Designing a nanobody against CD209 antigen-like

Target, CD209 antigen-like from Boreoeutheria: MNITLTALCYPCPRGWEHFEESCYFFSRSQKTWEASVAACQNLKAQLVIINSEAEERFLQAWEVRNKKRTWIGLSDQHHEGSWHWVDGTPLQLSFWNEGEPNNISEEDCAEYFVDGWNDSLCHLEKACICEKASSPCQPL

Starting nanobody, numbered sequentially along the chain: EVQLVESGGGLVQAGESLRLSCAASGSLSDSDEVGWYRQPPGKQREGVAAIYPGDIITYAESVKGRFAISKANAKNTVYLQMNSLRPEDTAVYYCKVEQGYSIYWGQGTQVTVSS

This is the structural model for those sequences.
Amino acid sequence: MNITLTALCYPCPRGWEHFEESCYFFSRSQKTWEASVAACQNLKAQLVIINSEAEERFLQAWEVRNKKRTWIGLSDQHHEGSWHWVDGTPLQLSFWNEGEPNNISEEDCAEYFVDGWNDSLCHLEKACICEKASSPCQPL
Amino acid sequence: EVQLVESGGGLVQAGESLRLSCAASGSLSDSDEVGWYRQPPGKQREGVAAIYPGDIITYAESVKGRFAISKANAKNTVYLQMNSLRPEDTAVYYCKVEQGYSIYWGQGTQVTVSS
């Protein structure tokens, strides 16, 4: 039986950042919130879901270095004040900036800005972060 | 770096008007996001009004038709005209400017509306 040794795989595609069990693509192309959702889906990913403090700190470090207003996968477009992620799960752990979300109408989508999240107008164009599960490396 | 100083607060009777000003130490531009927030006694800070790039103006539902936000870039100043004031408008009012990748807050001005 011939055993072929292959180099260890990288858990994320080229150009994606690895953190814990996920791969992140930091798109600099500016798009509306819905266009960002679609762009991530075309990459077989989703607009980023932030559900731990460790994930928040990882993303915060990147945002500070790149200084781009960035869409995240959170909106309240179906029910005002009822925030849901793009996978349909309700918001439970949040990292809103002080004074956010505000009571200003028509701000139904969430962005990452500076230290945390703002609600914002969904038709504004911003960068985005796509997320997908990392691939486990196969034993050789 | 931008410093923001609010002025124009005070004690007024219900039904009266006040105009708040927010003087910025640096240049304001049409690409800046500017807004007014308030913190009522014993409550969290809440949004009141904002001007987005492209001169898109939004208001909290509780102030629509009574408050008007404006800015004068040539004067580096953001304004809040507050008409038909109510006791529930009592709060410390804060100016916020989002410029580039920075958030700037003023120190606040007290507005007290007595019945």

All structures and binding effects here are computed, not measured, and may be mistaken.

Trial 1. Binder E33 lies in CDR1, and its contacts are unknown because the starting design cannot be placed reliably on the target. Does E33Q leave binding unchanged? Result: No, predicted binding goes up greatly, and this design becomes the parent, the basis for further replacements. Q33 only grazes target R69, too little to explain the gain. Glutamine is close to glutamate in size but neutral, so a negative charge may be unwelcome here.

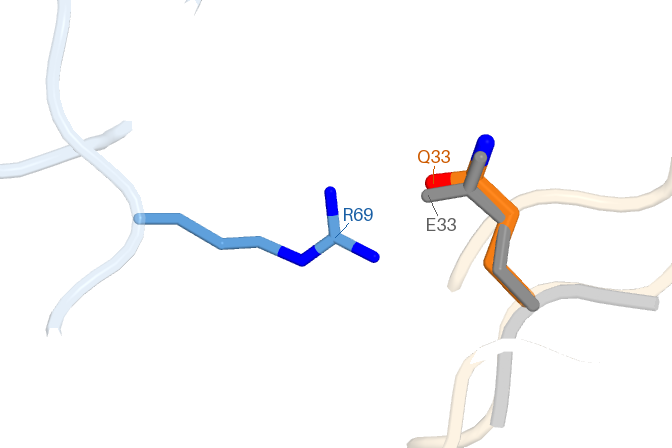
E33Q beside target R69, with the old side chain gray, the new one orange and the target blue. Only one of the repeated predictions is pictured each time, with dashes for its possible hydrogen bonds; only those that persist from model to model count as bonds in the text.

Trial 2. Binder T58 in CDR2 rests on target L121, and binder S102 in CDR3 brushes target F113 and V114. The binder's S29 and Q99 make no lasting contact. What is the verdict on S29T, T58V, Q99K and S102A? Result: Neutral. Predicted binding is about the same, and the parent stays. V58 adds packing against target I104, while the other replacements change no contacts.

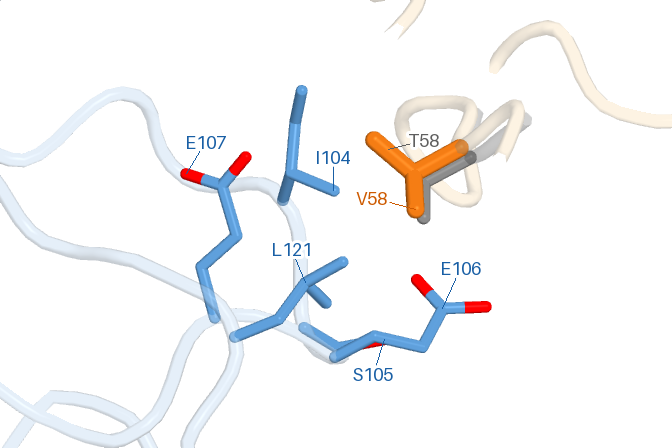
T58V with target I104, E106, E107 and L121.

Trial 3. Binder Y52 in CDR2 hydrogen-bonds to target E107 and lies against E107, L121 and L124. Does Y52V, with T58V beside target L121 and S102W near target V114, reduce the binder's hold? Result: Yes, the predicted hold is greatly reduced. No reliable bound arrangement emerges. Valine may be too short to replace the ring, though the bulky tryptophan could also contribute.

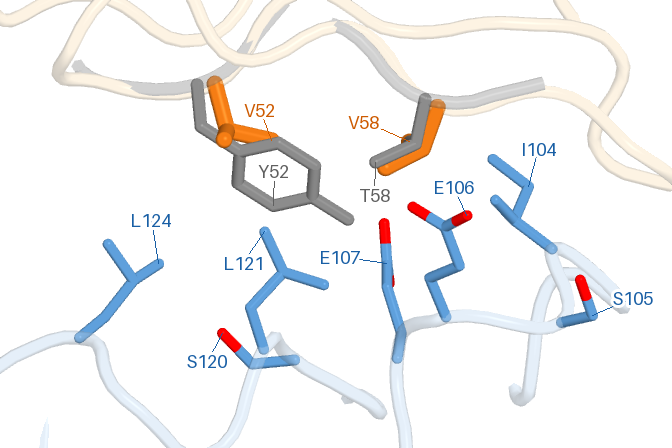
Y52V and T58V with target I104, E107, L121 and L124.

Trial 4. How does binding fare with Y52P alone, which replaces the ring lying on target E107, L121 and L124? Result: Predicted binding is severely impaired. P52 keeps only the L121 contact, and new packing of binder T58 on target I104 does not compensate. The lost ring contacts and hydrogen bond probably matter, and proline may also distort the loop.

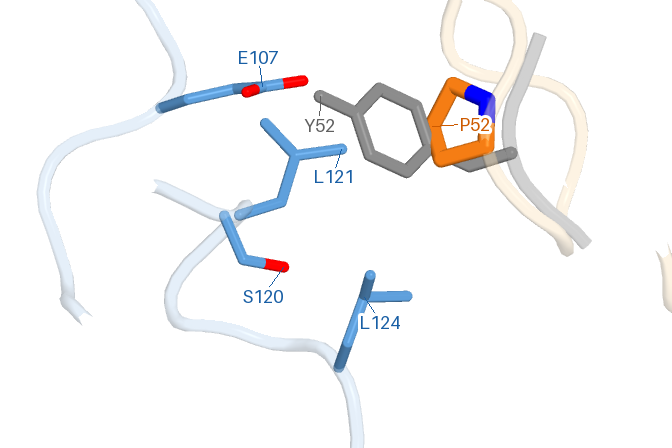
Y52P with target E107, S120, L121 and L124.

Trial 5. Binder Y59 in CDR2 makes a backbone hydrogen bond to target S105, and binder I103 in CDR3 sits against target F113 and V114. Would Y59I and I103L, with Y52H beside target E107, be a step backward? Result: Yes, modelled binding worsens sharply. H52 still bonds to E107, but the replaced positions lose target L124, S105 and V114. Despite some new contacts elsewhere, binder Y37 and E98 also lose hydrogen bonds to target N102 and N118, respectively. Keeping the E107 bond is apparently not enough.

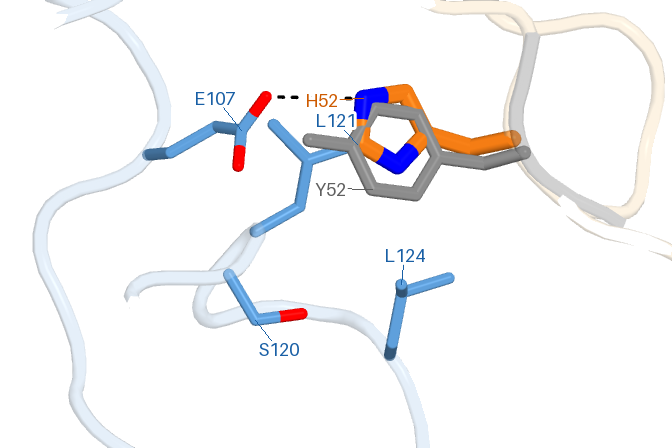
Y52H with target E107, L121 and L124.

Trial 6. In CDR3, binder E98 forms a salt bridge with target R69 and a hydrogen bond with N118. Binder Y101 hydrogen-bonds to target E63 and the V114 backbone while packing against K67, K68, F113 and V114. In CDR2, binder A50 skims target I104, and Y52 meets target E107. Do A50I, Y52V, E98K and Y101V leave binding unchanged? Result: No, predicted binding goes far down, with no dependable pose. Likely causes are losing both rings and placing a positive charge opposite R69.

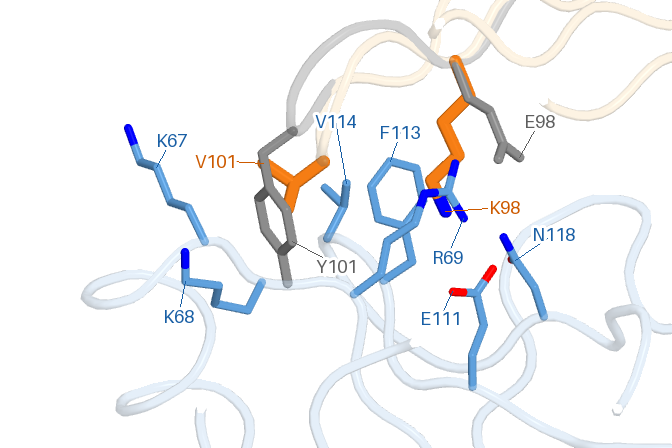
Y101V and E98K laid onto the parent's pose, with target K67, R69, F113 and N118.

Trial 7. Binder I56 in CDR2 lightly touches target L121, H123 and L124, next to the Y52 site, and binder G100 in CDR3 grazes target F113. What is the verdict on Y52R, I56P and G100E? Result: Unfavourable, with much weaker predicted binding and no settled pose. Arginine could in principle pair with target E107, but may suit the neighbouring leucines poorly. Its effect cannot be separated from the others.

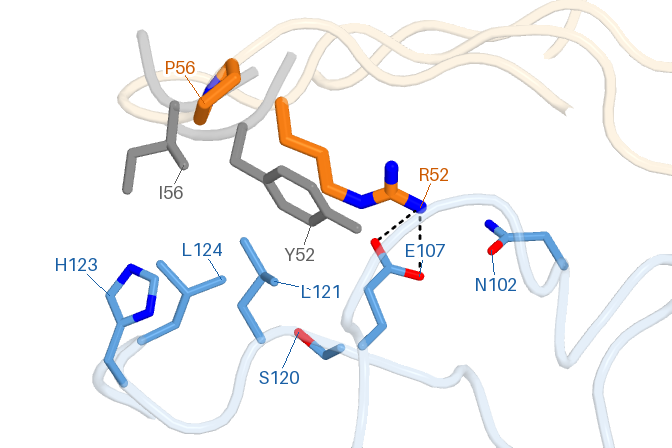
Y52R and I56P with target E107, L121, H123 and L124.

Trial 8. Binder Y101 spans target E63, K67, K68, F113 and V114. Does Y101R reduce the binder's hold? Result: Yes, the predicted hold is reduced. R101 forms a salt bridge with E63, hydrogen-bonds to its backbone and packs against E63 and K67, but gives up K68, F113 and V114. The charge pair seems to repay only part of what the ring provides.

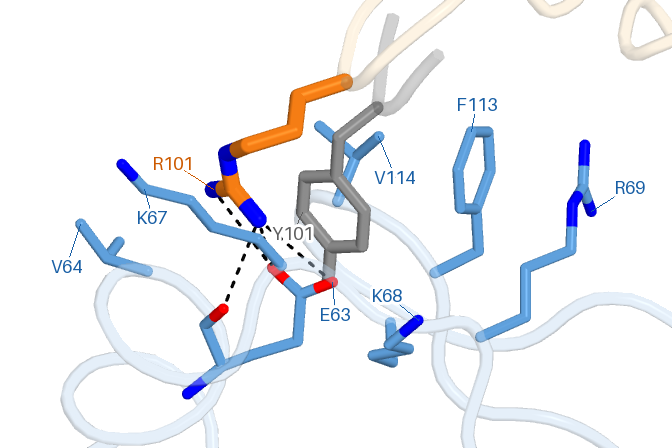
Y101R with target E63, K67, K68, F113 and V114.

Trial 9. Binder Y52 and I56 face target L121 and L124, binder Y59 bonds to target S105, and binder S102 brushes target F113 and V114. How does binding fare with Y52H, I56Y, Y59N and S102I? Result: Computed binding is badly impaired. Y56 packs against target L121 and H123, yet H52 misses L124, and the hydrogen bonds to target S105, N102 and N118 disappear. These losses echo trial 5 and may outweigh the added packing.

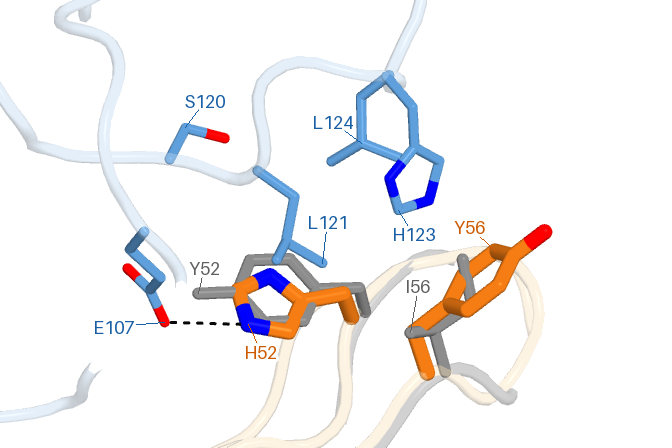
Y52H and I56Y with target E107, L121, H123 and L124.

Trial 10. Binder Y52 and T58 share target L121, while binder Y101 and I103 share target F113 and V114. Would Y52F, T58N, Y101R and I103T be a step backward? Result: Yes, predicted binding worsens greatly, and the binder cannot be placed with confidence. Y101R is costly alone, and polar side chains at 58 and 103 may further weaken nonpolar packing. This says little about Y52F itself.

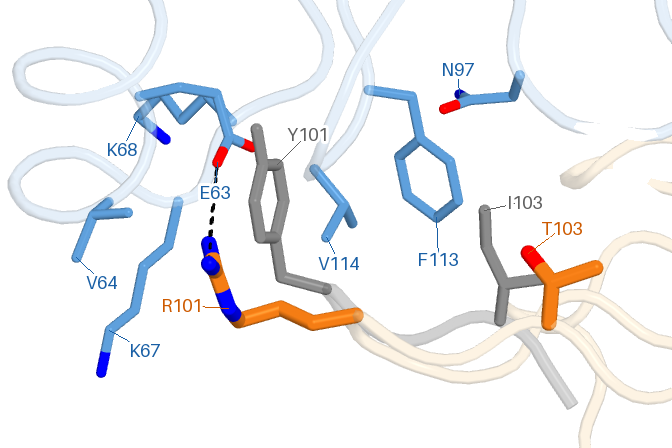
Y101R and I103T with target E63, K67, N97, F113 and V114.

Trial 11. Binder Y52, T58 and Y59 together engage target S105, E107, L121 and L124, while binder S102 skims target F113 and V114. Do Y52N, T58Y, Y59H and S102W leave binding unchanged? Result: No, expected binding drops steeply. There is no trustworthy pose to inspect, but losing the ring at 52 and crowding at 58 or 102 are plausible causes.

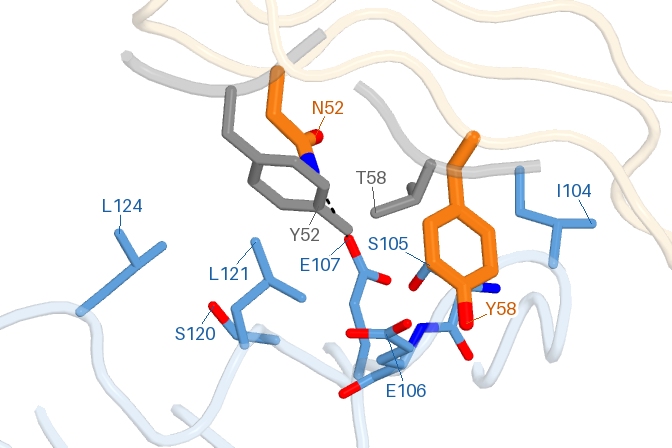
T58Y and Y52N with target I104, E107, L121 and L124.

Trial 12. Binder E98 pairs with target R69, and binder Y101 and, more faintly, S102 meet target F113 and V114. What is the verdict on E98K, Y101R and S102N? Result: Unfavourable, with far weaker predicted binding and no reliable pose. The loss exceeds that of Y101R alone. Although target E100 and E111 lie nearby and might welcome a lysine, breaking the R69 salt bridge may matter more.

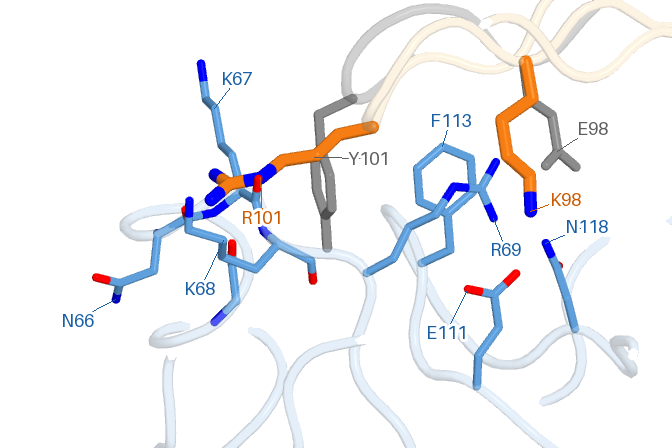
Y101R and E98K laid onto the parent's pose, with target E63, R69, E111 and F113.

Trial 13. Binder Y52 and I56 face target L121 and L124, and binder S102 and I103 face target F113 and V114. Do Y52G, I56G, S102I and I103T reduce the binder's hold? Result: Yes, the modelled hold is much weaker, and the pose becomes uncertain. The glycines probably strip packing surface from CDR2 and loosen it, though the CDR3 replacements may share the blame.

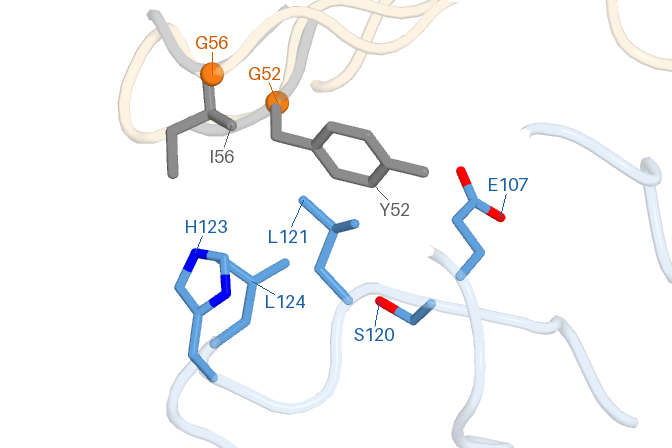
Y52G and I56G laid onto the parent's pose, with target E107, L121, H123 and L124.

Trial 14. Binder Q33 and G100 graze target R69 and F113, respectively, while binder Y52 and Y59 bond to target E107 and S105. How does binding fare with Q33D, Y52A, Y59Q and G100L? Result: Predicted binding is severely impaired, with no clear placement. The variant restores a negative charge at 33 and removes the ring at 52, and trials 1 and 4 suggest either could hurt.

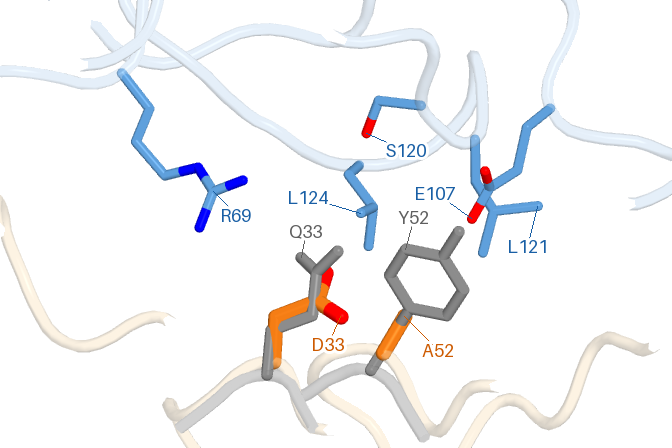
Y52A and Q33D with target R69, E107, L121 and L124.

Trial 15. Binder Y101 combines broad packing with hydrogen bonds to target E63 and the V114 backbone. Would Y101L be a step backward? Result: Yes, predicted binding worsens greatly. L101 still packs against target K67 and F113, but loses the hydrogen bonds and the K68 and V114 packing. Arginine retains E63 and costs less, so this site appears to need polar reach as well as nonpolar bulk.

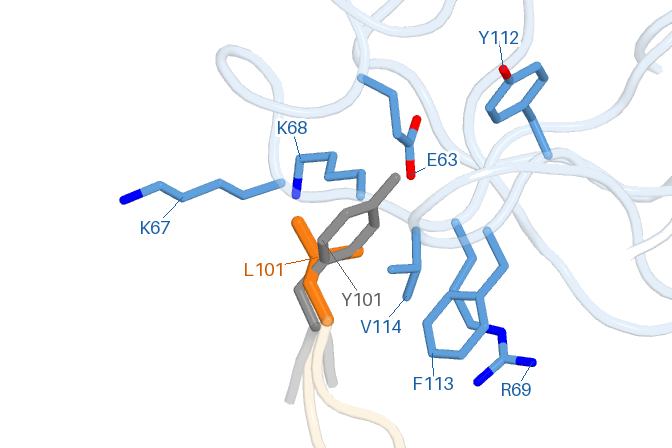
Y101L with target E63, K67, K68, F113 and V114.

Trial 16. Binder K96 in CDR3 forms a salt bridge with target E100, and binder Y52 bonds to target E107. Binder A50 and G100 just reach target I104 and F113, respectively. Do A50K, Y52F, K96R and G100D leave binding unchanged? Result: No, predicted binding goes up, and all four replacements enter the parent. F52 keeps the ring's packing without its hydrogen bond, while K50 forms a salt bridge with E107 and lies against I104. R96 retains the E100 bridge and adds hydrogen bonds to target N118 and the target's E98 backbone. Binder D100 makes no steady contact, binder I103 gains target N97, and binder Y37 loses its bond to target N102. K50 plausibly takes over from the tyrosine hydroxyl, but no replacement can be credited alone.

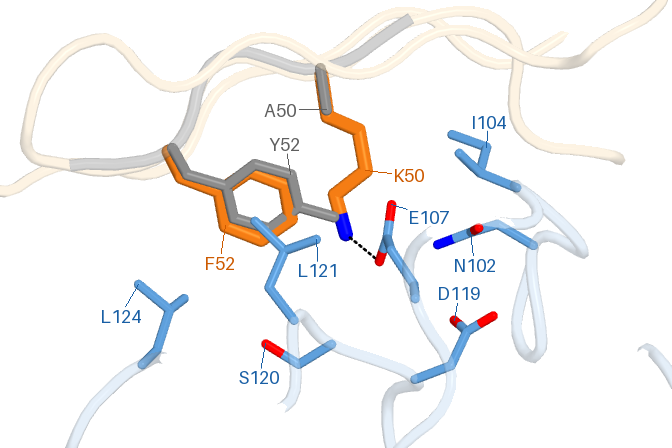
Y52F and A50K with target I104, E107, L121 and L124.

Trial 17. Binder S102 still only brushes target F113 and V114. What is the verdict on S102A? Result: Neutral. Predicted binding is essentially unchanged, and the parent stays. A102 makes the same light contacts, suggesting that the serine hydroxyl contributes little.

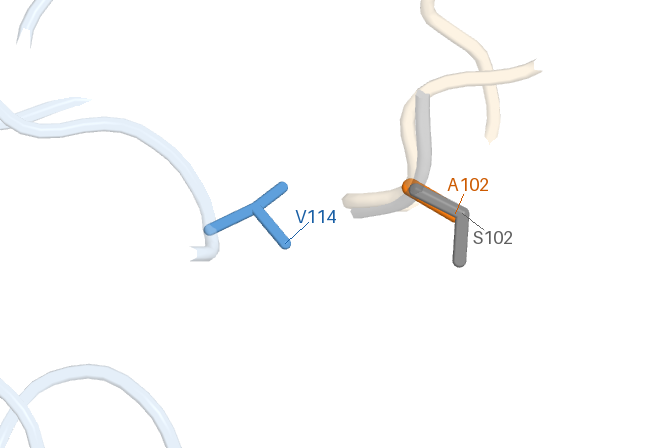
S102A with target V114.

Trial 18. Binder S31 in CDR1 has no lasting contact, binder T58 rests on target L121, and binder S102 skims target F113 and V114. Do S31D, T58V and S102A reduce the binder's hold? Result: No, the predicted hold becomes firmer, and all three are kept. V58 packs against target I104 and E106 as well as L121, while D31 and A102 add no contacts. Swapping threonine's hydroxyl for a methyl may suit this partly nonpolar patch. However, T58V also appears in neutral trial 2, so the contacts do not fully explain the gain.

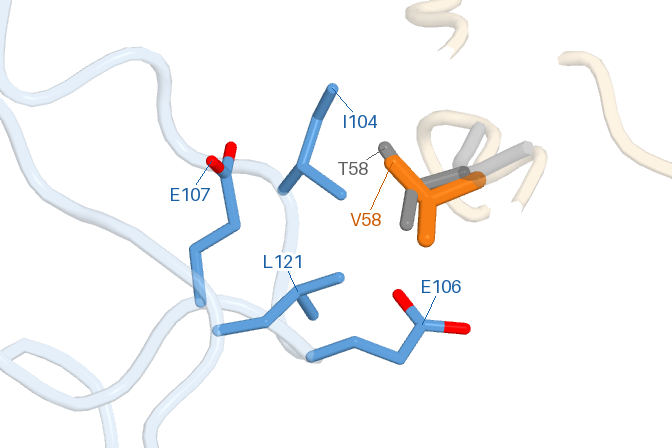
T58V with target I104, E106, E107 and L121.

The best design comes from trial 18 and carries S31D, E33Q, A50K, Y52F, T58V, K96R, G100D and S102A. It is predicted to bind far better than the start, with a confidently modelled interface.

Final design: EVQLVESGGGLVQAGESLRLSCAASGSLSDDDQVGWYRQPPGKQREGVAKIFPGDIIVYAESVKGRFAISKANAKNTVYLQMNSLRPEDTAVYYCRVEQDYAIYWGQGTQVTVSS

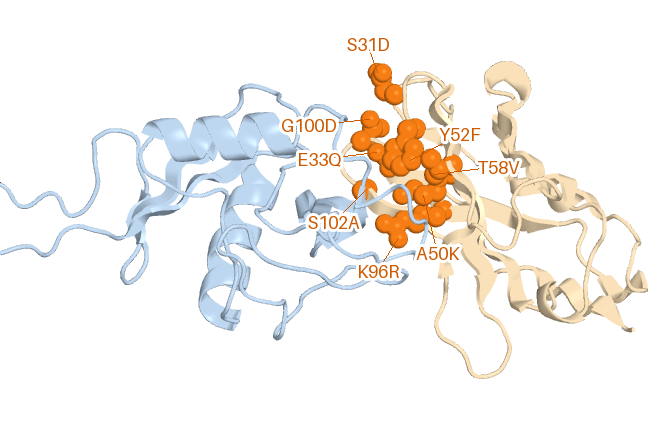
The whole final complex, with the target pale blue, the binder pale orange and side chains that differ from the start as orange spheres.

In the binder's CDR2, the predictions favour a six-membered aromatic ring at 52 against target L121 and L124, together with a partner for target E107. Tyrosine fills both roles, while the best design divides them between F52 and K50 and places V58 against target I104 and L121.

In CDR3, they favour binder Y101, which joins hydrogen bonding at target E63 to packing on F113 and V114, with binder I103 alongside. They also favour opposite charges in pairs: binder E98 with target R69, and binder R96 with target E100. In CDR1, neutral glutamine is preferred at 33.

The framework contributes too, although no trial varies it. Binder R45 and K64 form salt bridges with target E98 and E106, respectively, and binder Y37, G47 and W105 meet the target loop from G99 to N102.

The predictions argue most directly against glutamate at binder position 33, proline at 52, and leucine or arginine at 101. Small or polar replacements at 52 and lysine at 98 also look unfavourable, though they appear only alongside other replacements. Position 102 accepts serine or alanine about equally.